User: The target is the tRNA/rRNA methyltransferase SpoU from Candidatus Berkelbacteria.

Target sequence: MNKLPIILVLDNIRSLYNVGAILRTADACNIEKVVLCGMTGTDEMKNPSLAKIKNSLGKIEKTAIGAEKSVMWEYHKDILEYLSKISKTYQIISLELTGRAEQYNTIKYQFPLALVVGHEIKGVDKKILKLSDNIIMLPMLGKKNSLNVSVATGVALYYLVSYYQKTVKK

Starting minibinder: QRVLTDEEGFELLLRYAQAFADADSSAGRRAVLRAFVRALREYRVESPDLQAARWLIALNLLEILEADDDDEDRRRRRRRH

In silico complex, binder last:
């Protein structure tokens, strides 16, 4: 089965619980890979190793349903360097809580693309937003009790897969 | 079992996620999640890549609800100590 030409880039998502939930949803959506950046999945550790991330995700294996072992993922410390490198090939799209975000259903998506998600409360860093080709929002973001980033990511991925299937594979 | 378009499936997903975020109580969030699971049993979507994804989003909502319950239990235990 060919992977969908979508990568997911996680900007400083600290909770391993959230990372695990995102990995299982990404695996189910059959996307190319998940890229963990900066302090994603750390609680003050510098340069978290892949082994430590895998070990921590193993502790929630019941809820991850094996996705931590099957989805393609990698780590890059410097997200701006990574995004700059791939921007020649990938449309860079940031999922944002507020600001100048466009509604998710009003832009033209081109593949391959990279979806960038950050901390639900702090959002995606401003330097990353400047690098992005598009900044999108979902109507459920910015609510009083903001939804967990894993849910928002899943909803956004669902939409992008649906868009791909309708516009590319039809 | 009814087959929805991917777009129809997305609209339902967004509606339930929105309702969950809007709920003011754990009981309300649980009621929304129960309704979502009931709906998921009644339909499938066109794209194979999205069949499991919609259920995993429901699982993500359940885990949010369980985390809220655990926080309340911790507060109650601390008050009793």
């Amino acid at each position: 089965m060919n992977k969908l030409p979508i990568i997911l880039v996680l900007d400083n998502i600290r909770s391993l619980y959230n990372v695990g939930a995102i990995l299982r949803t990404a695996d189910a959506c059959n996307i190319e890979k998940v890229v963990l950046c900066g302090m994603t999945g750390t609680d003050e550790m510098k340069n978290p190793s892949l082994a430590k991330i895998k070990n921590s995700l193993g502790k929630i294996e019941k809820t991850a349903i094996g996705a931590e072992k099957s989805v393609m993922w990698e780590y890059h410390k410097d997200i701006l360097e990574y995004l700059s490198k791939i921007s020649k090939t990938y449309q860079i799209i940031s999922l944002e809580l507020t600001g100048r975000a466009e509604q998710y259903n009003t832009i033209k998506y081109q593949f391959p693309l990279a979806l960038v998600v950050g901390h639900e409360i702090k959002g995606v860093d401003k330097k990353i937003l400047k690098l992005s080709d598009n900044i999108i929002m979902l109507p459920m973001l910015g609510k009083k009790n903001s939804l967990n980033v894993s849910v928002a990511t899943g909803v956004a991925l669902y939409y992008l897969v649906s868009y791909y299937q309708k516009t590319v594979k039809k | 079992q009814r087959v929805l378009t991917d777009e129809e499936g997305f609209e339902l997903l967004l509606r339930y996620a929105q309702a969950f975020a809007d709920a003011d109580s754990s009981a309300g969030r649980r009621a929304v999640l129960r309704a979502f699971v009931r709906a998921l049993r009644e339909y499938r979507v066109e794209s194979p890549d999205l069949q499991a994804a919609r259920w995993l989003i429901a699982l993500n909502l359940l885990e949010i609800l369980e985390a809220d319950d655990d926080d309340e239990d911790r507060r109650r235990r601390r008050r009793r100590h």

Advisor: All structures and binding outcomes here are computed predictions, not measurements.

User: What would you expect from the binder swaps D6F and L13F?

Advisor: Expect much weaker binding, so the start remains the parent sequence. In the binder's first helix, D6 rests against target S162, and L13 against target V155 and Y158. The variant cannot be placed reliably. The rings may crowd this target helix, but neither can be blamed alone.

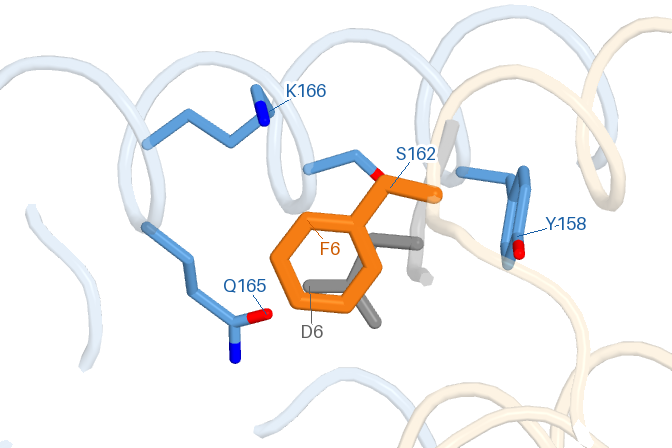
D6F near target Y158, S162, Q165 and K166, with the old side chain gray, the new one orange and target residues blue. The close-ups each come from a single predicted structure, whose polar contacts are dashed; the text counts only contacts that most of the models share.

User: True or false: with L40V and N60Y, predicted binding falls below the parent sequence's.

Advisor: True, far below. Binder position 40 makes no lasting contact either way. N60, in the binder's third helix, hydrogen-bonds to target R24 and T25; tyrosine bonds to target A21 and T25 instead. Losing the R24 bond or accommodating the ring may outweigh the new contacts.

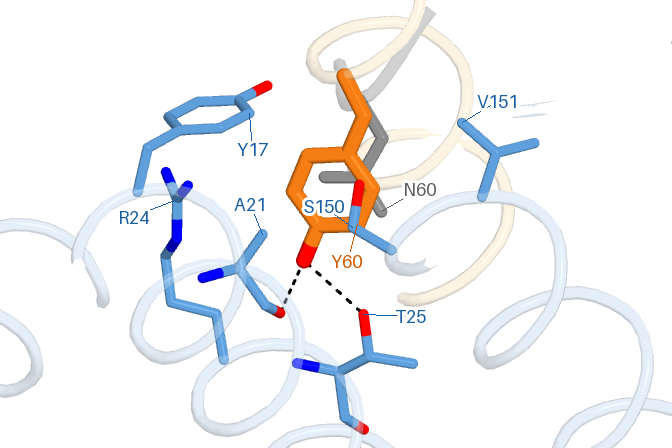
N60Y near target A21, R24, T25 and S150.

User: Would a variant with A21N, D22E and I64R be preferred over the parent sequence?

Advisor: No, the parent sequence is predicted to bind far better. Binder N21 gains hydrogen bonds to the target backbone at N145 and L147, but binder positions 21 and 22 largely lose target K143. Binder R64 meets target N148 as isoleucine does. Stripping water from the new polar groups may cost more than the bonds repay.

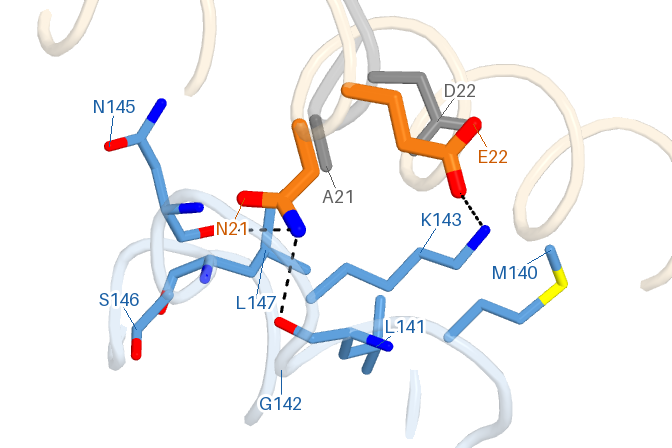
A21N and D22E near target K143, N145 and L147.

User: Do E7A and V45I leave the target bound more firmly?

Advisor: No, much less firmly in the prediction. Alanine removes binder E7's salt bridge to target K166, while either residue at binder loop position 45 only grazes target Y158. The binder also shifts, so the lost charge pair is just one possible cause.

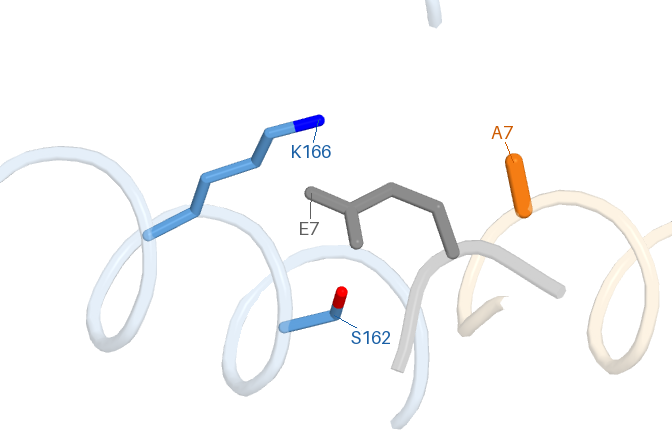
E7A near target S162 and K166.

User: What should I expect from E7D, L14N and L50M?

Advisor: Expect much weaker binding. Binder D7 keeps the bridge to target K166. Binder N14 bonds to the backbone of target P139 but loses leucine's contact with target Y104, and binder M50 loses target S162. A polar group in the hydrophobic patch around position 14 is a plausible liability.

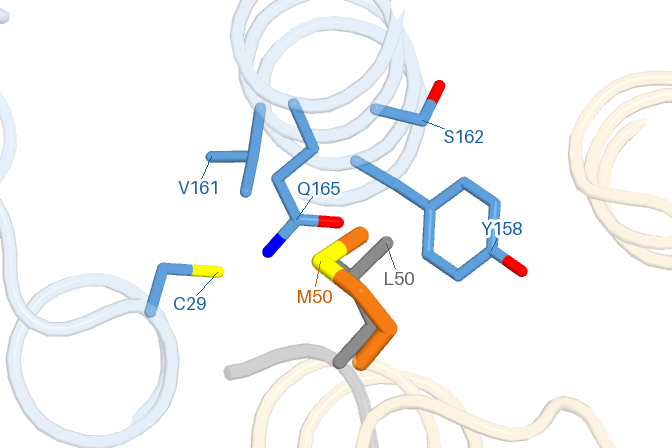
L50M near target Y158, V161 and S162.

User: True or false: with E7W and Q18L, the binder no longer matches the parent sequence.

Advisor: True, predicted binding is far weaker, with no dependable placement. These side chains cannot reproduce binder E7's salt bridge to target K166 or binder Q18's hydrogen bond to the backbone of target M140. Either loss could matter.

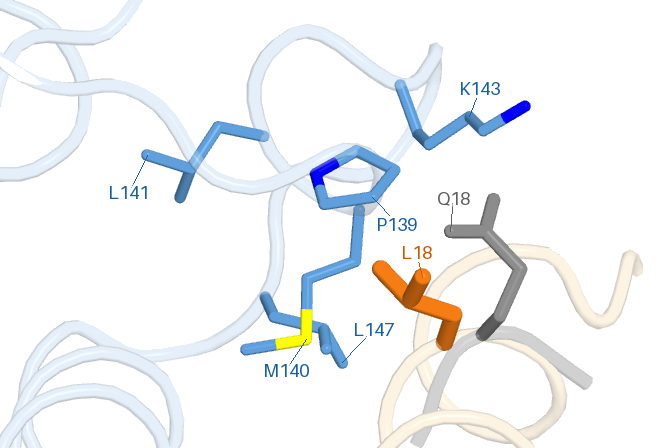
Q18L laid onto the parent sequence's pose, near target M140, L141 and L147.

User: Would D6N, Q18L and F20L make a preferable variant?

Advisor: No, the predictions strongly favor the parent sequence. Binder L18 trades the bond to target M140 for packing against target L141 and L147. Binder L20 loses phenylalanine's contact with L147, and binder N6 only brushes target S162. The added hydrophobic contact apparently fails to cover these losses.

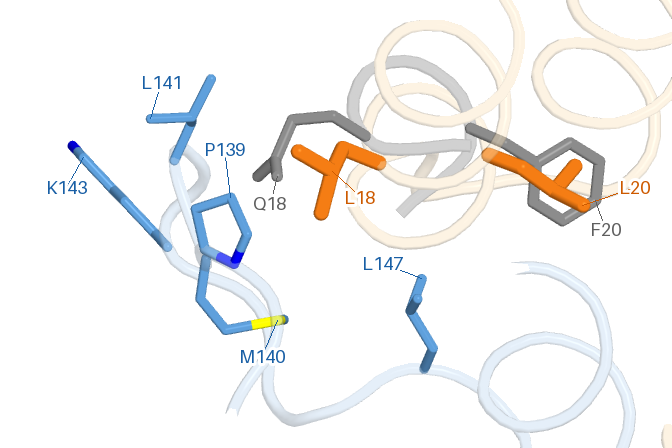
Q18L and F20L near target M140, L141 and L147.

User: I'm curious whether I57V, L59V and L61S hold the target more firmly.

Advisor: No, about as firmly in the model, and the parent sequence stays. Binder V57 still sits against target G154, while binder V59 and S61 keep only faint contact with target R24 and V151, respectively. These third-helix positions seem to tolerate trimming, though new contacts, such as binder R54 with target Y158, may compensate.

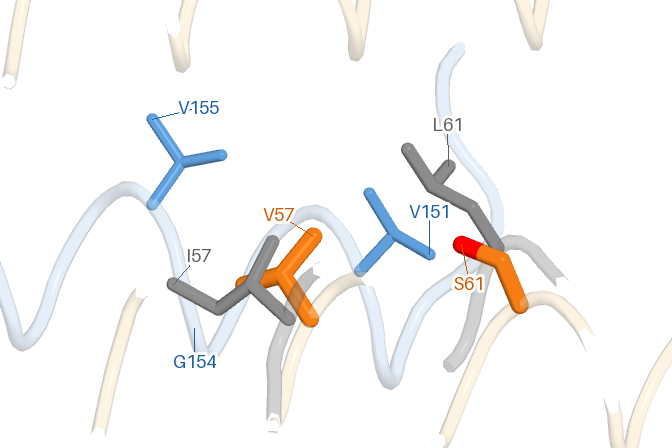
I57V and L61S near target V151, G154 and V155.

User: What would you expect with F10W, Q18P and I57W?

Advisor: Expect far weaker binding, with no convincing bound arrangement. Binder F10 nestles among target Y104, V155, Y158 and Y159, and binder I57 lies against target G154. Tryptophan may overfill either site, while proline removes the side-chain bond to target M140 and could distort the binder's first helix.

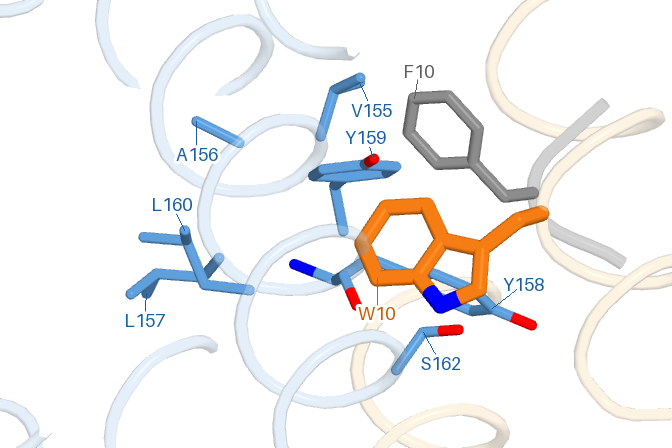
F10W laid onto the parent sequence's pose, near target V155, Y158 and Y159.

User: True or false: E7D with A17G binds less well than the parent sequence.

Advisor: True, predicted binding drops. The salt bridge to target K166 survives, but glycine loses binder A17's packing against target M140. Glycine also tends to loosen helices, which may contribute.

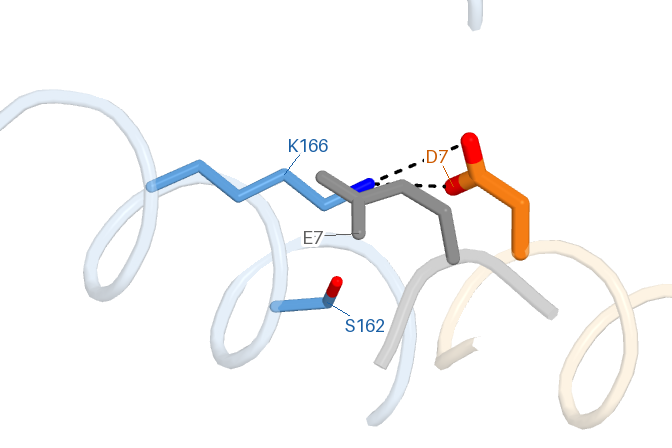
E7D near target S162 and K166.

User: Would the L50A and A52V variant be preferred?

Advisor: No, the parent sequence is predicted to bind much better. Binder L50 spans target Y158, V161 and S162, whereas alanine reaches only Y158. Binder position 52 loses its faint touch on target A28. Thinner hydrophobic packing at this end of the third helix is a likely cost.

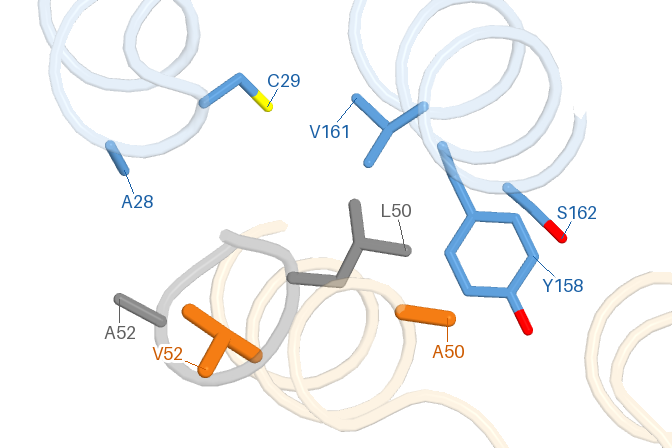
L50A and A52V near target A28, Y158, V161 and S162.

User: Do F10S, L59I and E63L give a firmer hold?

Advisor: No, the modelled hold is weaker. Binder S10 hydrogen-bonds to target Y104 but gives up target V155 and Y159. Binder I59 loses target R24, and E63L removes both a salt bridge to R24 and a hydrogen bond to target Y17. Lost packing and lost polar pairing could both contribute.

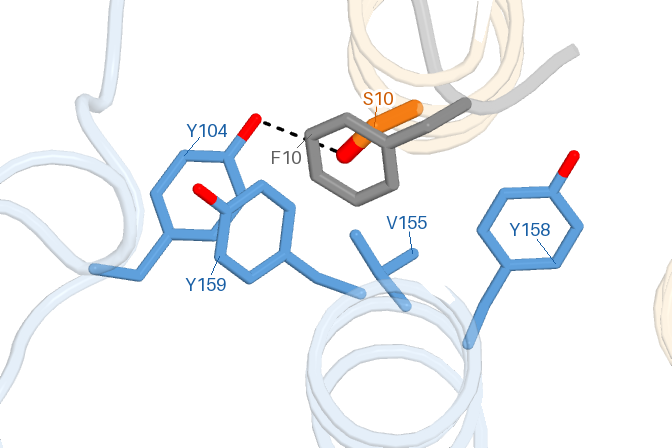
F10S near target Y104, V155, Y158 and Y159.

User: What do you expect from G9R and L14Y?

Advisor: Expect much weaker binding. Binder position 9 only skims target Y158 either way. Binder Y14 loses target Y104 but gains target L138 and a backbone bond to target P139. These contacts do not explain so large a drop.

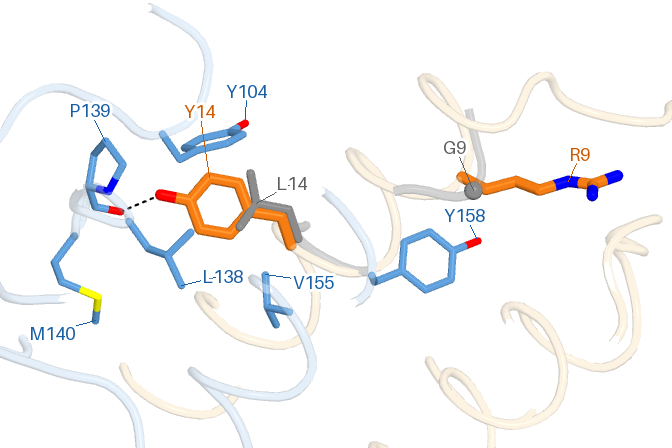
L14Y and G9R near target Y104, L138, P139 and Y158.

User: True or false: with A21K, L61I and E63Y, binding falls short of the parent sequence's.

Advisor: True, by a large predicted margin. Binder K21 keeps target L147 but loses target K143, perhaps through charge repulsion. Binder I61 scarcely reaches target V151. Binder Y63 still meets target Y17, but without glutamate's hydrogen bond or its salt bridge to target R24.

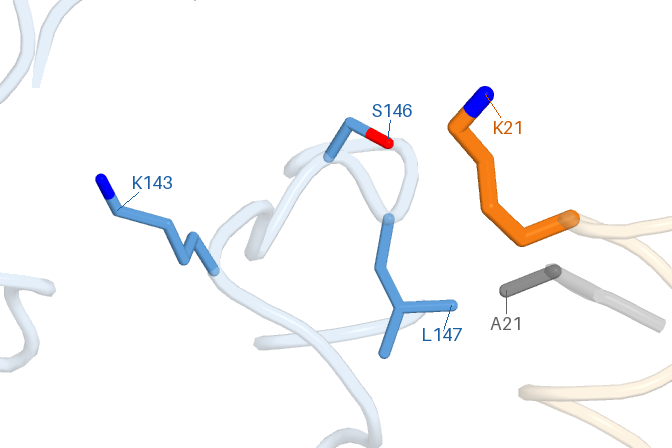
A21K near target K143, S146 and L147.

User: Would F10M, L14E and N60T be preferred for engaging the target?

Advisor: No, predicted binding is far poorer, and no reliable complex emerges. The swaps remove a well-packed ring, put charge beside target Y104 and P139, and shorten the side chain that bonds to target R24 and T25. Their effects cannot be separated.

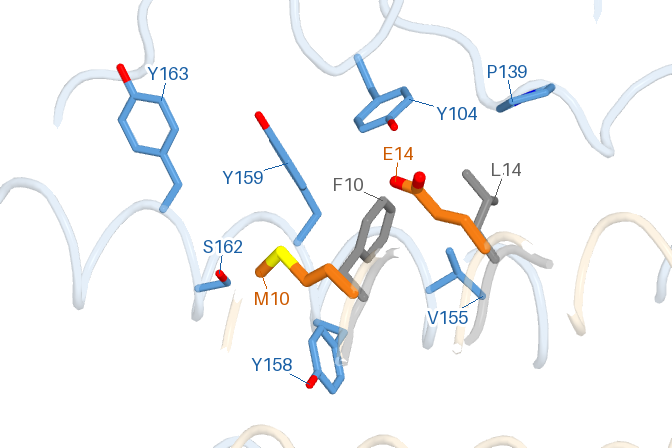
F10M and L14E laid onto the parent sequence's pose, near target Y104, P139 and Y158.

User: I wonder whether Q18N and L59E leave the target more firmly bound.

Advisor: No, less firmly, as modelled. The shorter binder N18 bonds to the target backbone at P139 instead of M140. Binder E59 loses leucine's contact with target R24 and forms no salt bridge, so a nearby opposite charge does not guarantee pairing. New polar contacts with target K144 and N145 apparently do not compensate.

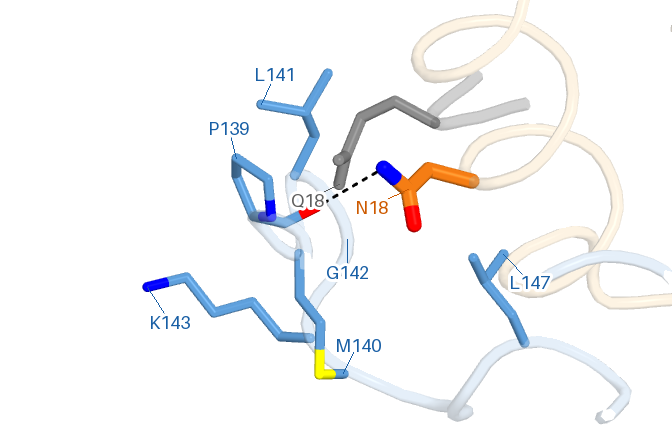
Q18N near target P139, M140 and L141.

User: What would you expect from L14I, Y43L and L56M?

Advisor: Expect stronger binding; this variant becomes the parent sequence. Binder I14 loses target Y104 but keeps target P139 and adds target L138, L141 and V155. Flexible binder M56 extends leucine's contact with target R24 to target T25 and A28. Binder loop position 43 has no persistent contact either way. Broader nonpolar packing probably helps, though no swap is isolated.

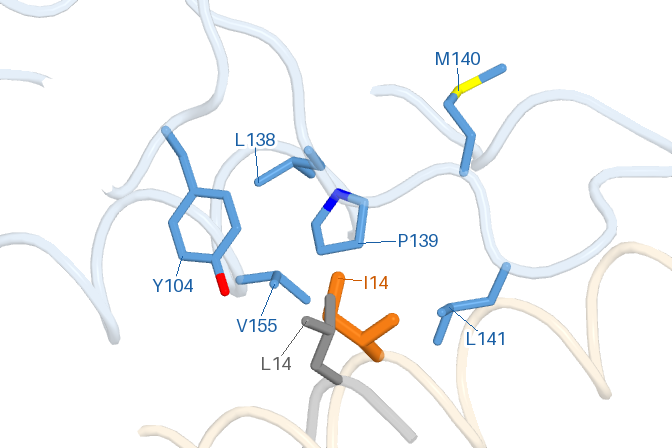
L14I near target L138, P139, L141 and V155.

User: True or false: with D49V and A67R, the binder no longer binds as well as this new parent sequence.

Advisor: False; it is predicted to bind better, and both swaps are kept. Binder V49 exchanges aspartate's hydrogen bond to target Q165 for packing against target V161 and S162. Binder R67 reaches target Y17, where alanine has no stable contact. Added packing at either end of the third helix's contact face may explain the gain.

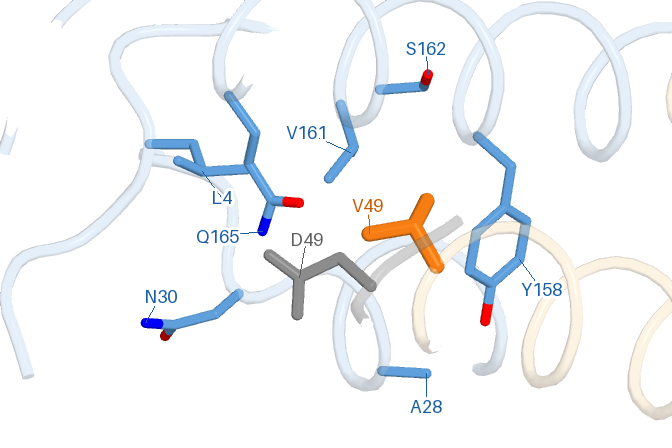
D49V near target V161, S162 and Q165.

User: Which design is best overall?

Advisor: The predictions favor the one carrying L14I, Y43L, D49V, L56M and A67R: QRVLTDEEGFELLIRYAQAFADADSSAGRRAVLRAFVRALRELRVESPVLQAARWMIALNLLEILERDDDDEDRRRRRRRH

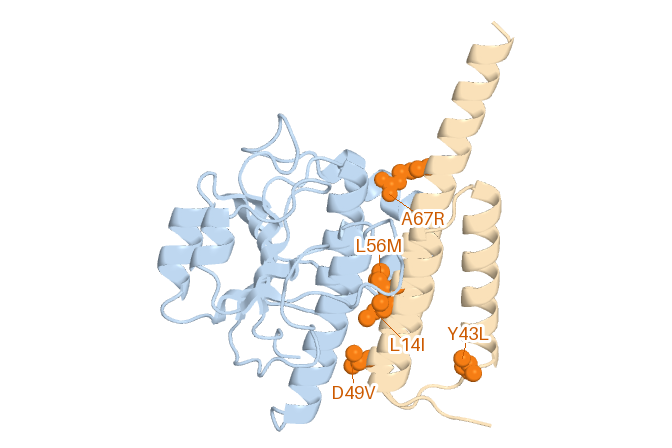
The final complex, with the target pale blue, the binder pale orange and side chains changed from the start as orange spheres.

User: What does this target want from a binder?

Advisor: The predictions favor two helices with fitted hydrophobic side chains and a few polar anchors, though the swaps come in groups, so each preference is inferred.

On the binder's first helix, they favor aromatic F10 against target Y158 and Y159, aliphatic I14 against target L138, P139 and V155, and Q18 bonding to the backbone of the target loop, with small alanines at binder positions 17 and 21.

On the third helix, they favor nonpolar binder V49 and M56 for packing, leucine retained at 50, polar N60 and acidic E63 paired with target R24, and a long R67 reaching target Y17. Binder positions 57, 59 and 61 appear to accept smaller residues.

The predictions disfavor variants that add bulky aromatics to the interface, put polar groups at binder position 14, place glycine or proline in the first helix, or remove the acidic partners of target R24 and K166. Extra hydrogen bonds alone do not ensure stronger predicted binding.